Point mutants of a minibinder against a Bilophila aldolase-family protein

The target was the class II aldolase/adducin N-terminal domain-containing protein from Bilophila.

Target sequence: MTAEPIDGVVKYQASHTRGDVETSLRTLPAGIRETALDALTLFPELDAARTTLHDAGLIGVYPSGIGYGNVSLRLAGNLFLISGSGTGSSRLLGKQGYSLVRAFDPLENTVASFGPVQASSESMTHGAVYGAANKARCVIHIHSPFLFTSLLAEGFPRTPESVAYGTPALSREVARLITEELSPSEGVFVTAGHNEGVFAYGESIASTLNLILSLNMTKD

Starting minibinder sequence: GEAEKKALYEKYKAQYDVAKTKAKEVQALYENSGDSEESTELFIEYAELMREMINLRKLMKKYS

Predicted complex (target, then binder):
């Protein structure tokens, strides 16, 4: 799989192997395997949080047919489960709508994923958050014109307008934001170069969902 | 008229406040739960209450 072309920079490269996520996890070394399988027991919570975000209109599909929004759960180290590409129209997703990111490299701009569906095209950004926020267990990416506009107006941390989705520059800016303006455990930031895009990360699925929903309910 | 709109708003606001109170109670139970199965079930209930609040807020805005 090829990434979108990016002028003068390392192109995003995604590779994907179709298969069963749990089966893939069972091939891991024993020390990592137990941690990852234990974390996977939280899948019902991740999927329930996604349904709530979908009902809130924060994950979905534009009239053009383009989907937006995705959720992920850190399983172990840099391994994470993420909602798949093209899943935005589904209110109830279930296990068949998620894939494992087994490896990512912000410098080479590569992602390797495994599962029943293609991992989200925003998997590198989730990976960049996990790489910089070592206490984060959950990452939520949503689209909201109201939250995007109001958070920017209130001076929330943001990646620059000039920094496009799918680039190594975005990964570097996410790392900078988390290190210099946010924390290793939780935060909210705006992707100013990715219209309507907002990210939240946190130490649990519950705390991450609440970061977004509390803002959405007060900014409506 | 205006009286009917205000009555609907207040009805939905009361339902929203009840759901909010219950969500806080379920959240506290979730946070104090030691059993991963019980904790997951409580979070799912919490997520459902948040969906109810989302819908009620839309109705309140419609009749505000």
């Amino acid at each position: 799989m090829t990434a979108e072309p990016i002028d003068g920079v390392v192109k995003y490269q995604a590779s994907h192997t179709r298969g069963d996520v749990e089966t893939s996890l069972r091939t891991l070394p024993a020390g990592i395997r137990e941690t990852a399988l234990d974390a996977l027991t939280l899948f019902p919570e991740l999927d329930a949080a996604r349904t709530t975000l979908h009902d809130a209109g924060l994950i979905g599909v534009y009239p053009s047919g383009i989907g937006y929004g995705n959720v992920s759960l850190r399983l172990a180290g840099n391994l994470f489960l993420i909602s798949g590409s093209g899943t935005g129209s589904s209110r109830l997703l279930g296990k068949q709508g998620y894939s494992l990111v087994r490896a990512f490299d912000p410098l080479e701009n590569t992602v390797a994923s495994f599962g029943p569906v293609q991992a989200s095209s925003e998997s590198m950004t989730h990976g960049a958050v996990y790489g910089a926020a070592n206490k984060a267990r959950c990452v939520i990416h949503i689209h909201s014109p109201f939250l995007f506009t109001s958070l920017l107006a209130e001076g929330f941390p943001r990646t620059p307008e000039s920094v496009a989705y799918g680039t190594p520059a975005l990964s570097r800016e996410v790392a900078r934001l988390i290190t210099e303006e946010l924390s290793p455990s939780e935060g909210v930031f705006v992707t100013a170069g990715h219209n309507e895009g907002v990210f939240a990360y946190g130490e649990s699925i519950a705390s991450t969902l609440n970061l977004i929903l509390s803002l959405n309910m007060t900014k409506d | 008229g205006e009286a009917e709109k205000k009555a609907l708003y207040e009805k939905y606001k009361a339902q929203y406040d009840v759901a909010k109170t219950k969500a806080k109670e379920v959240q506290a139970l979730y946070e104090n739960s030691g059993d991963s199965e019980e904790s997951t079930e409580l979070f799912i209930e919490y997520a459902e209450l948040m969906r109810e609040m989302i819908n009620l807020r839309k109705l309140m805005k419609k009749y505000s």

Nothing was measured in a laboratory: every structure and every mutation's effect came from a computational prediction.

The first mutant, made with the starting design as the template, carried A47->E in the binder's second helix. The alanine rested against target A48 and made a backbone hydrogen bond to target T52. Predicted affinity decreased sharply, and the mutation was dropped. The mutant could not be placed reliably on the target, probably because a long, charged side chain did not fit where a methyl group had met the target helix.

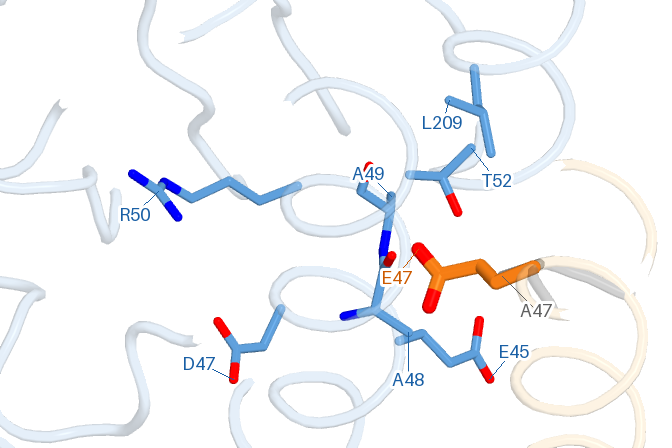
The A47->E mutant laid onto the template's pose, with the old side chain in gray, the new one in orange and target residues, including A48, A49 and T52, in blue. The close-ups each come from a single predicted structure, whose polar contacts are dashed; some don't hold up in repeat predictions, and the text doesn't count them.

Farther along the same helix, R57->K replaced an arginine that lay against target M217 and hydrogen-bonded to its backbone. Predicted affinity increased, and this mutant became the template. Lysine kept the hydrogen bond without the packing, while binder T40 lost its contact with target P44. These changes did not explain the gain.

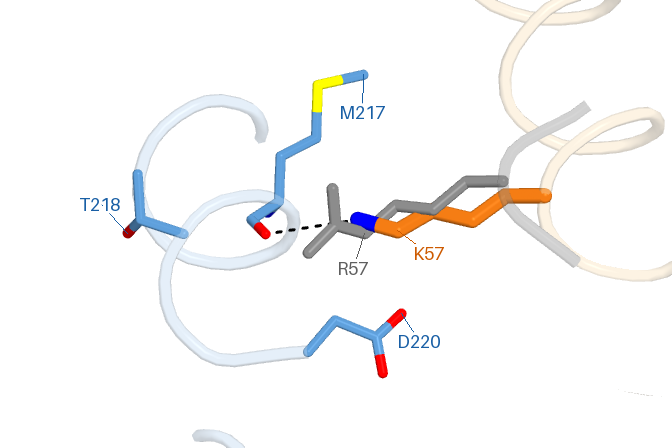
R57->K beside target M217, T218 and D220.

The mutation F43->L altered a second-helix residue whose ring was surrounded by target E45, A49, I205, A206 and L209. A large decrease in predicted affinity followed, so phenylalanine stayed. No dependable binding arrangement emerged. Leucine is also hydrophobic, but it was probably too small and differently shaped to fill this mostly nonpolar site between two target helices.

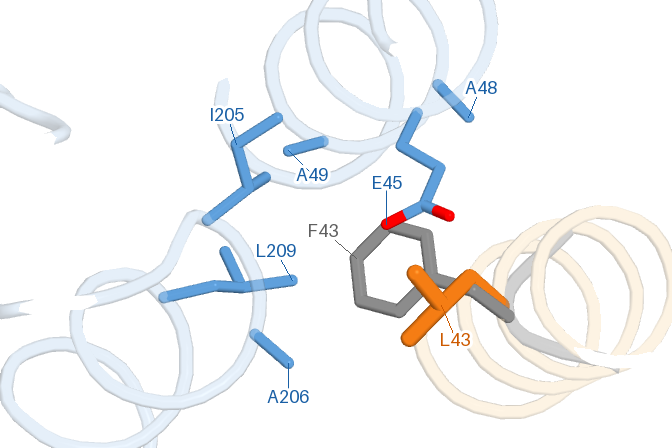
F43->L overlaid on the template's pose, among target E45, A49, I205, A206 and L209.

In the middle of the second helix, M50->I exchanged a methionine that touched target L213 for a branched residue. The mutation increased predicted affinity and joined K57 in the template. Isoleucine reached target T52 as well as L213, although binder K57 lost its hydrogen bond to the backbone of target M217. A compact, less flexible side chain may have fitted better between the two target helices.

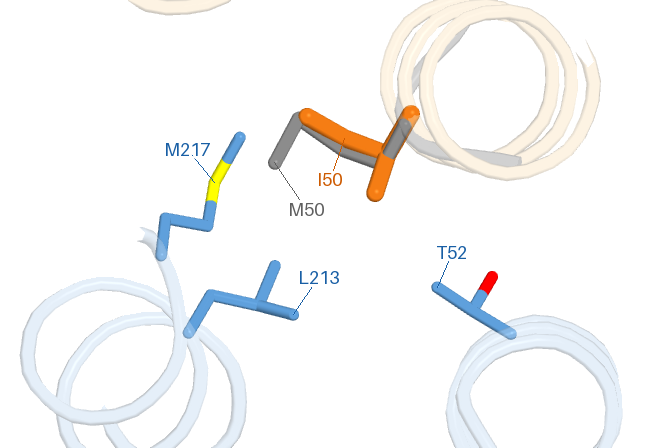
M50->I with target T52, L213 and M217.

On the binder's first helix, Q27->E changed a glutamine that only grazed target N210. Predicted affinity was essentially unchanged, and the template kept glutamine. The glutamate did form a hydrogen bond to target N210, but such a bond at the edge of an interface may gain little over bonding to water.

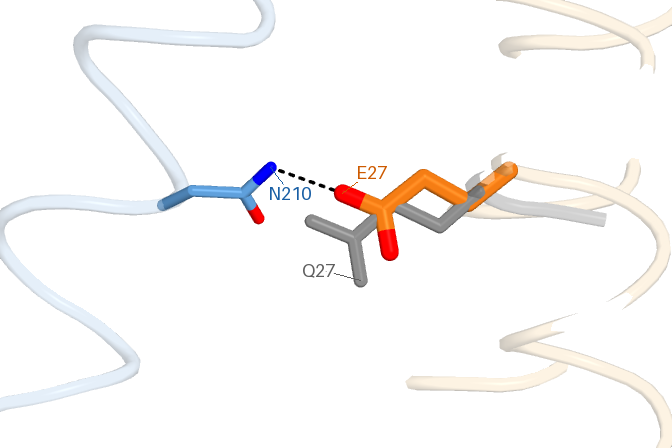
Q27->E next to target N210.

Back on the second helix, R51->L removed an arginine that lay along target T51, T52 and D55. It hydrogen-bonded to target T52 and the backbone of target A48, despite the nearby positive charge of target R91. Predicted affinity decreased steeply, and arginine was retained.

Leucine touched target D55 and A56, and the binder shifted. Binder Y16, Y30 and F43 gained contacts with target M217, E45 and A48, respectively, while binder T40 let go of target E45 and binder F43 of target L209. The arginine's hydrogen bonds, which a leucine side chain cannot make, had probably helped hold the helix in register.

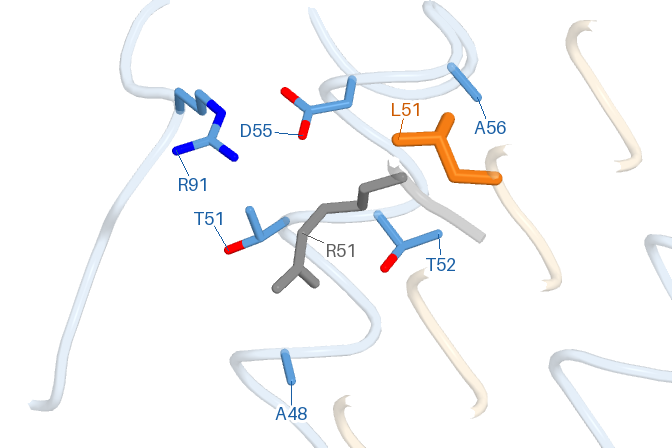
R51->L with target A48, T51, T52, D55, A56 and R91.

Near the end of the second helix, K58->H replaced a lysine that donated a hydrogen bond to the backbone of target D55. The result was a decrease in predicted affinity, and the template stood. Histidine made no lasting contact with the target, presumably because it lacked the reach and flexibility of lysine.

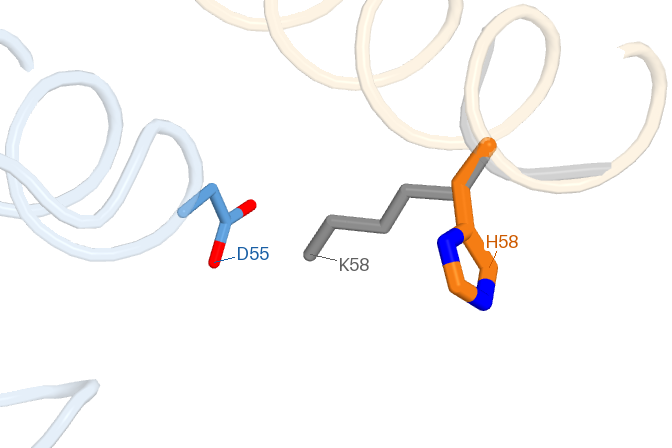
K58->H beside target D55.

The neighbouring mutation K57->Y affected a lysine that, in the current template, formed a salt bridge with target D220. This mutant showed a large decrease in predicted affinity and was set aside. Its position on the target was uncertain. Arginine and lysine had both been accommodated here, which suggested that a flexible, positive side chain suited the target's acidic end better than a neutral ring.

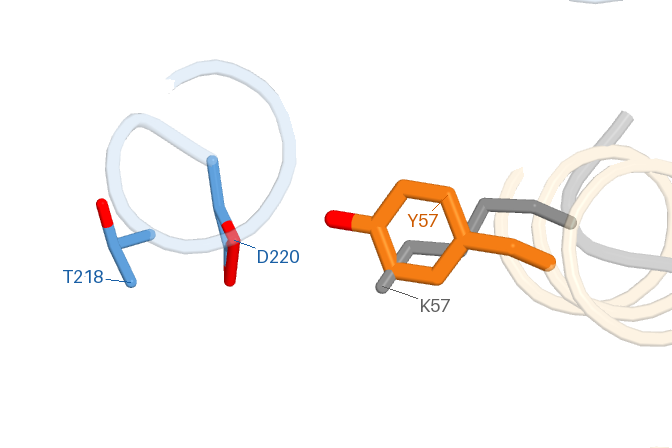
K57->Y near target T218 and D220.

Early in the second helix, T40->E changed a threonine that both touched and hydrogen-bonded to target E45. Predicted affinity decreased greatly, so the mutation was not kept. There was no trustworthy model of the complex, but repulsion between the new carboxylate and that of target E45 was a likely cause.

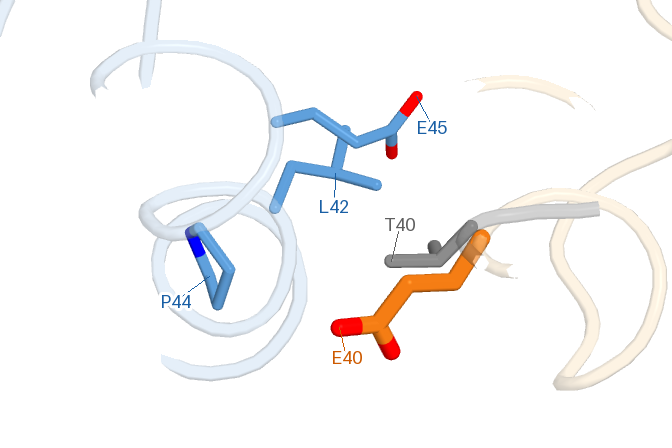
T40->E with target L42, P44 and E45.

Another mutant, T40->I, replaced the same partner of target E45 with a nonpolar, similarly branched residue. Predicted affinity held about level, and threonine remained in the template. Isoleucine gave up the hydrogen bond but leaned against target L42 and E45. The added packing may have offset the lost bond, and the earlier glutamate had probably done harm through its own charge or shape.

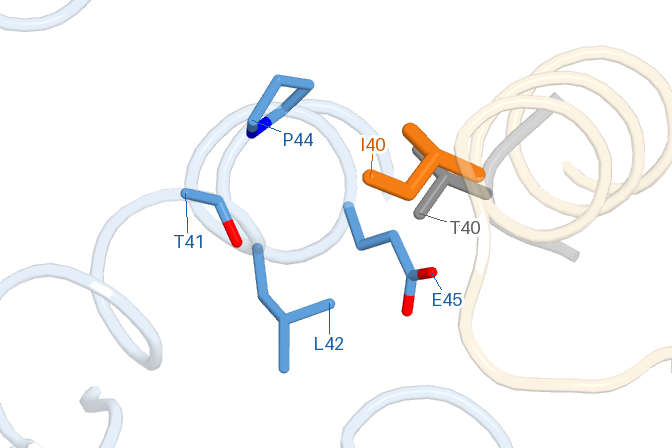
T40->I with target T41, L42, P44 and E45.

With F43->Y, a hydroxyl was added to the binder ring seated among target E45, A49, I205, A206 and L209. The decrease in predicted affinity was severe, and phenylalanine again stayed. The prediction settled on no convincing complex. The site probably offered the hydroxyl neither room nor a hydrogen-bonding partner, and together with the leucine result this pointed to a close fit around phenylalanine.

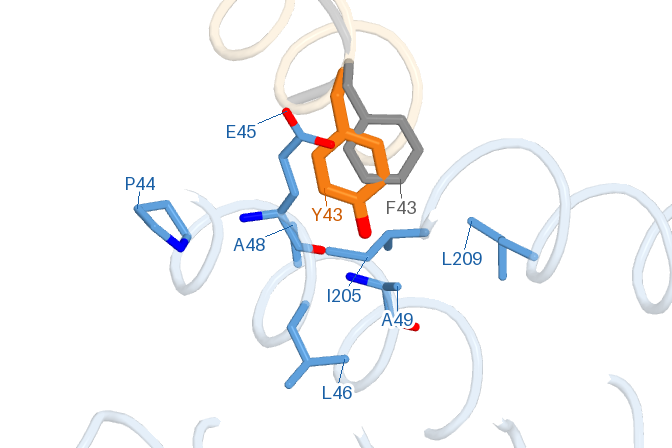
F43->Y overlaid on the template's pose, with target residues including E45, A49, I205 and L209.

The mutation R51->Y put an aromatic residue in place of the arginine that ran along target T51, T52 and D55 and hydrogen-bonded to target A48 and T52. It strongly decreased predicted affinity and was discarded. No reliable contacts could be assigned. Although tyrosine is large and can donate a hydrogen bond, its rigid ring probably could not reproduce the arginine's interactions.

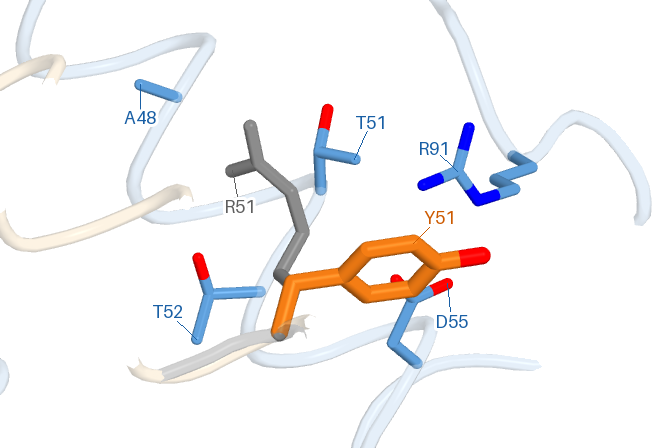
R51->Y laid onto the template's pose, near target A48, T51, T52, D55 and R91.

One helical turn along, I54->F enlarged a binder residue that sat against target D55 and A56. Predicted affinity decreased by a wide margin, leaving isoleucine in place. The ring touched target A56 and L213, and binder K58 lost its hydrogen bond to the backbone of target D55. The extra bulk may have pushed this end of the helix away from the target.

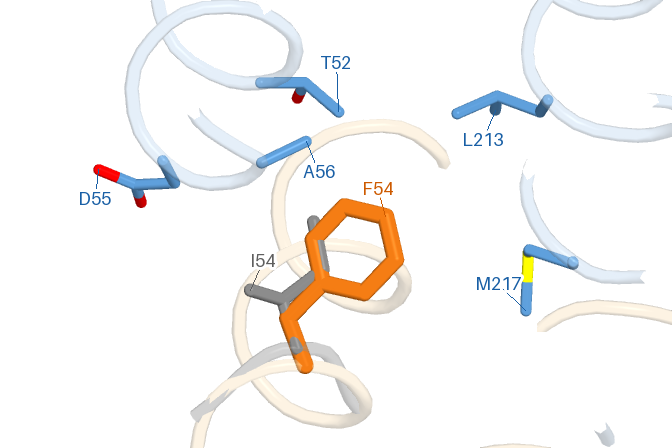
I54->F among target T52, D55, A56, L213 and M217.

Near the start of the second helix, S39->K replaced a serine that made only glancing contact with target E45. An increase in predicted affinity brought K39 into the template alongside I50 and K57. The lysine, too, scarcely met target E45, so direct contacts did not account for the result. Longer-range attraction to that acidic residue was one possibility.

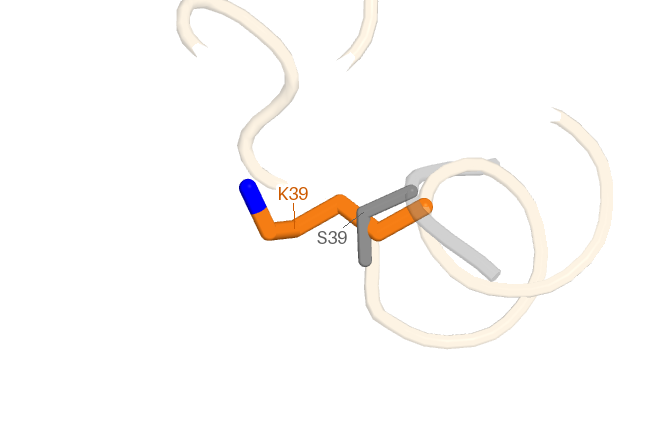
S39->K, with no target residue close enough to be drawn.

In the mutant I50->F, a ring replaced the binder isoleucine lodged against target T52 and L213. Predicted affinity decreased markedly, and the template kept isoleucine. Phenylalanine touched target L213 and M217 but no longer T52. Of the three residues compared here, only isoleucine had bridged target T52 and L213, suggesting that shape mattered more than hydrophobic bulk.

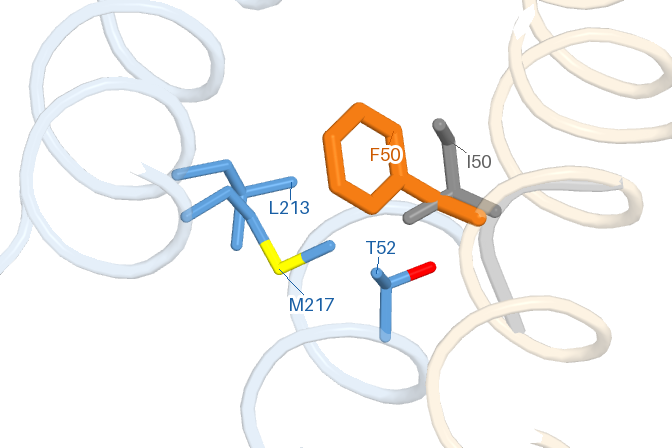
I50->F with target T52, L213 and M217.

The mutation R51->E reversed the charge of the binder arginine near target R91. That arginine now formed a salt bridge with target D55, in addition to its packing and its hydrogen bonds to target A48 and T52. There was a large decrease in predicted affinity, and the mutation was rejected. The mutant had no well-defined placement. Any attraction to target R91 was probably outweighed by repulsion from target D55 and by the loss of hydrogen bonds that leucine and tyrosine had apparently also failed to replace.

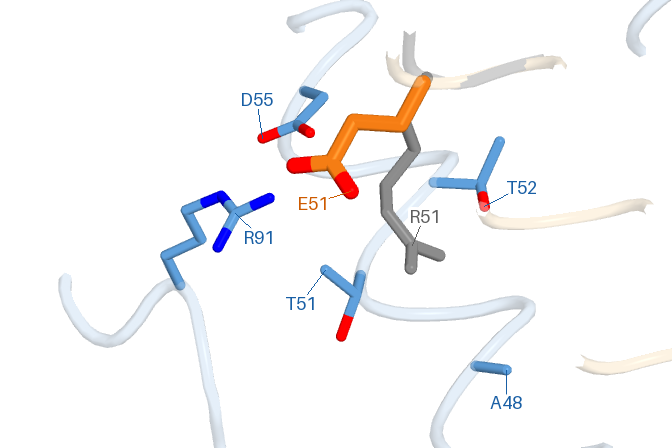
R51->E overlaid on the template's pose, with target A48, T51, T52, D55 and R91.

The best design overall combined S39->K, M50->I and R57->K. Its predicted affinity was greatly increased over that of the starting design, and its interface was modelled with confidence.

Final minibinder sequence: GEAEKKALYEKYKAQYDVAKTKAKEVQALYENSGDSEEKTELFIEYAELIREMINLKKLMKKYS

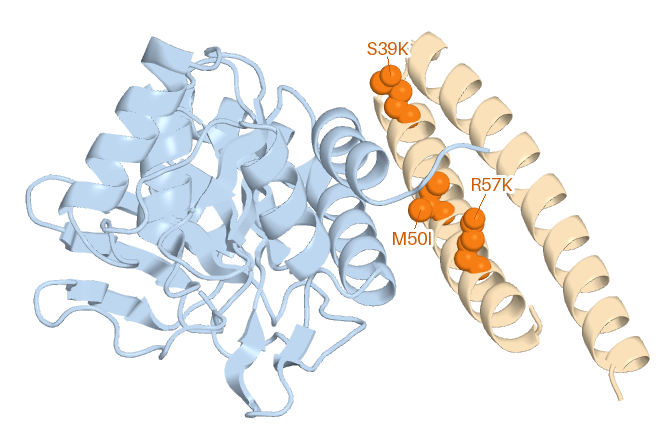
The whole final complex, with the target in pale blue, the binder in pale orange and the side chains that differ from the start as orange spheres.

The predictions favored a binder whose second helix laid closely fitted nonpolar side chains against the target's helices. These were phenylalanine at binder position 43, a small alanine at 47 facing target A48, and isoleucines at 50, between target T52 and L213, and at 54, against target A56. Polar contacts accompanied this core, chiefly from binder R51 to target A48, T52 and D55, and also from binder K58 to the backbone of target D55. Binder Y30 and Y46 touched target A206 and N210, respectively, but were never varied.

At the margins, the predictions preferred lysine at binder positions 39 and 57, though neither made a firm contact in the final model, and accepted either threonine or isoleucine at 40. They disfavored glutamate at binder positions 40, 47 and 51, the aromatic replacements tried at 50, 54, 57 and 58, and every tested substitute for binder F43 or R51.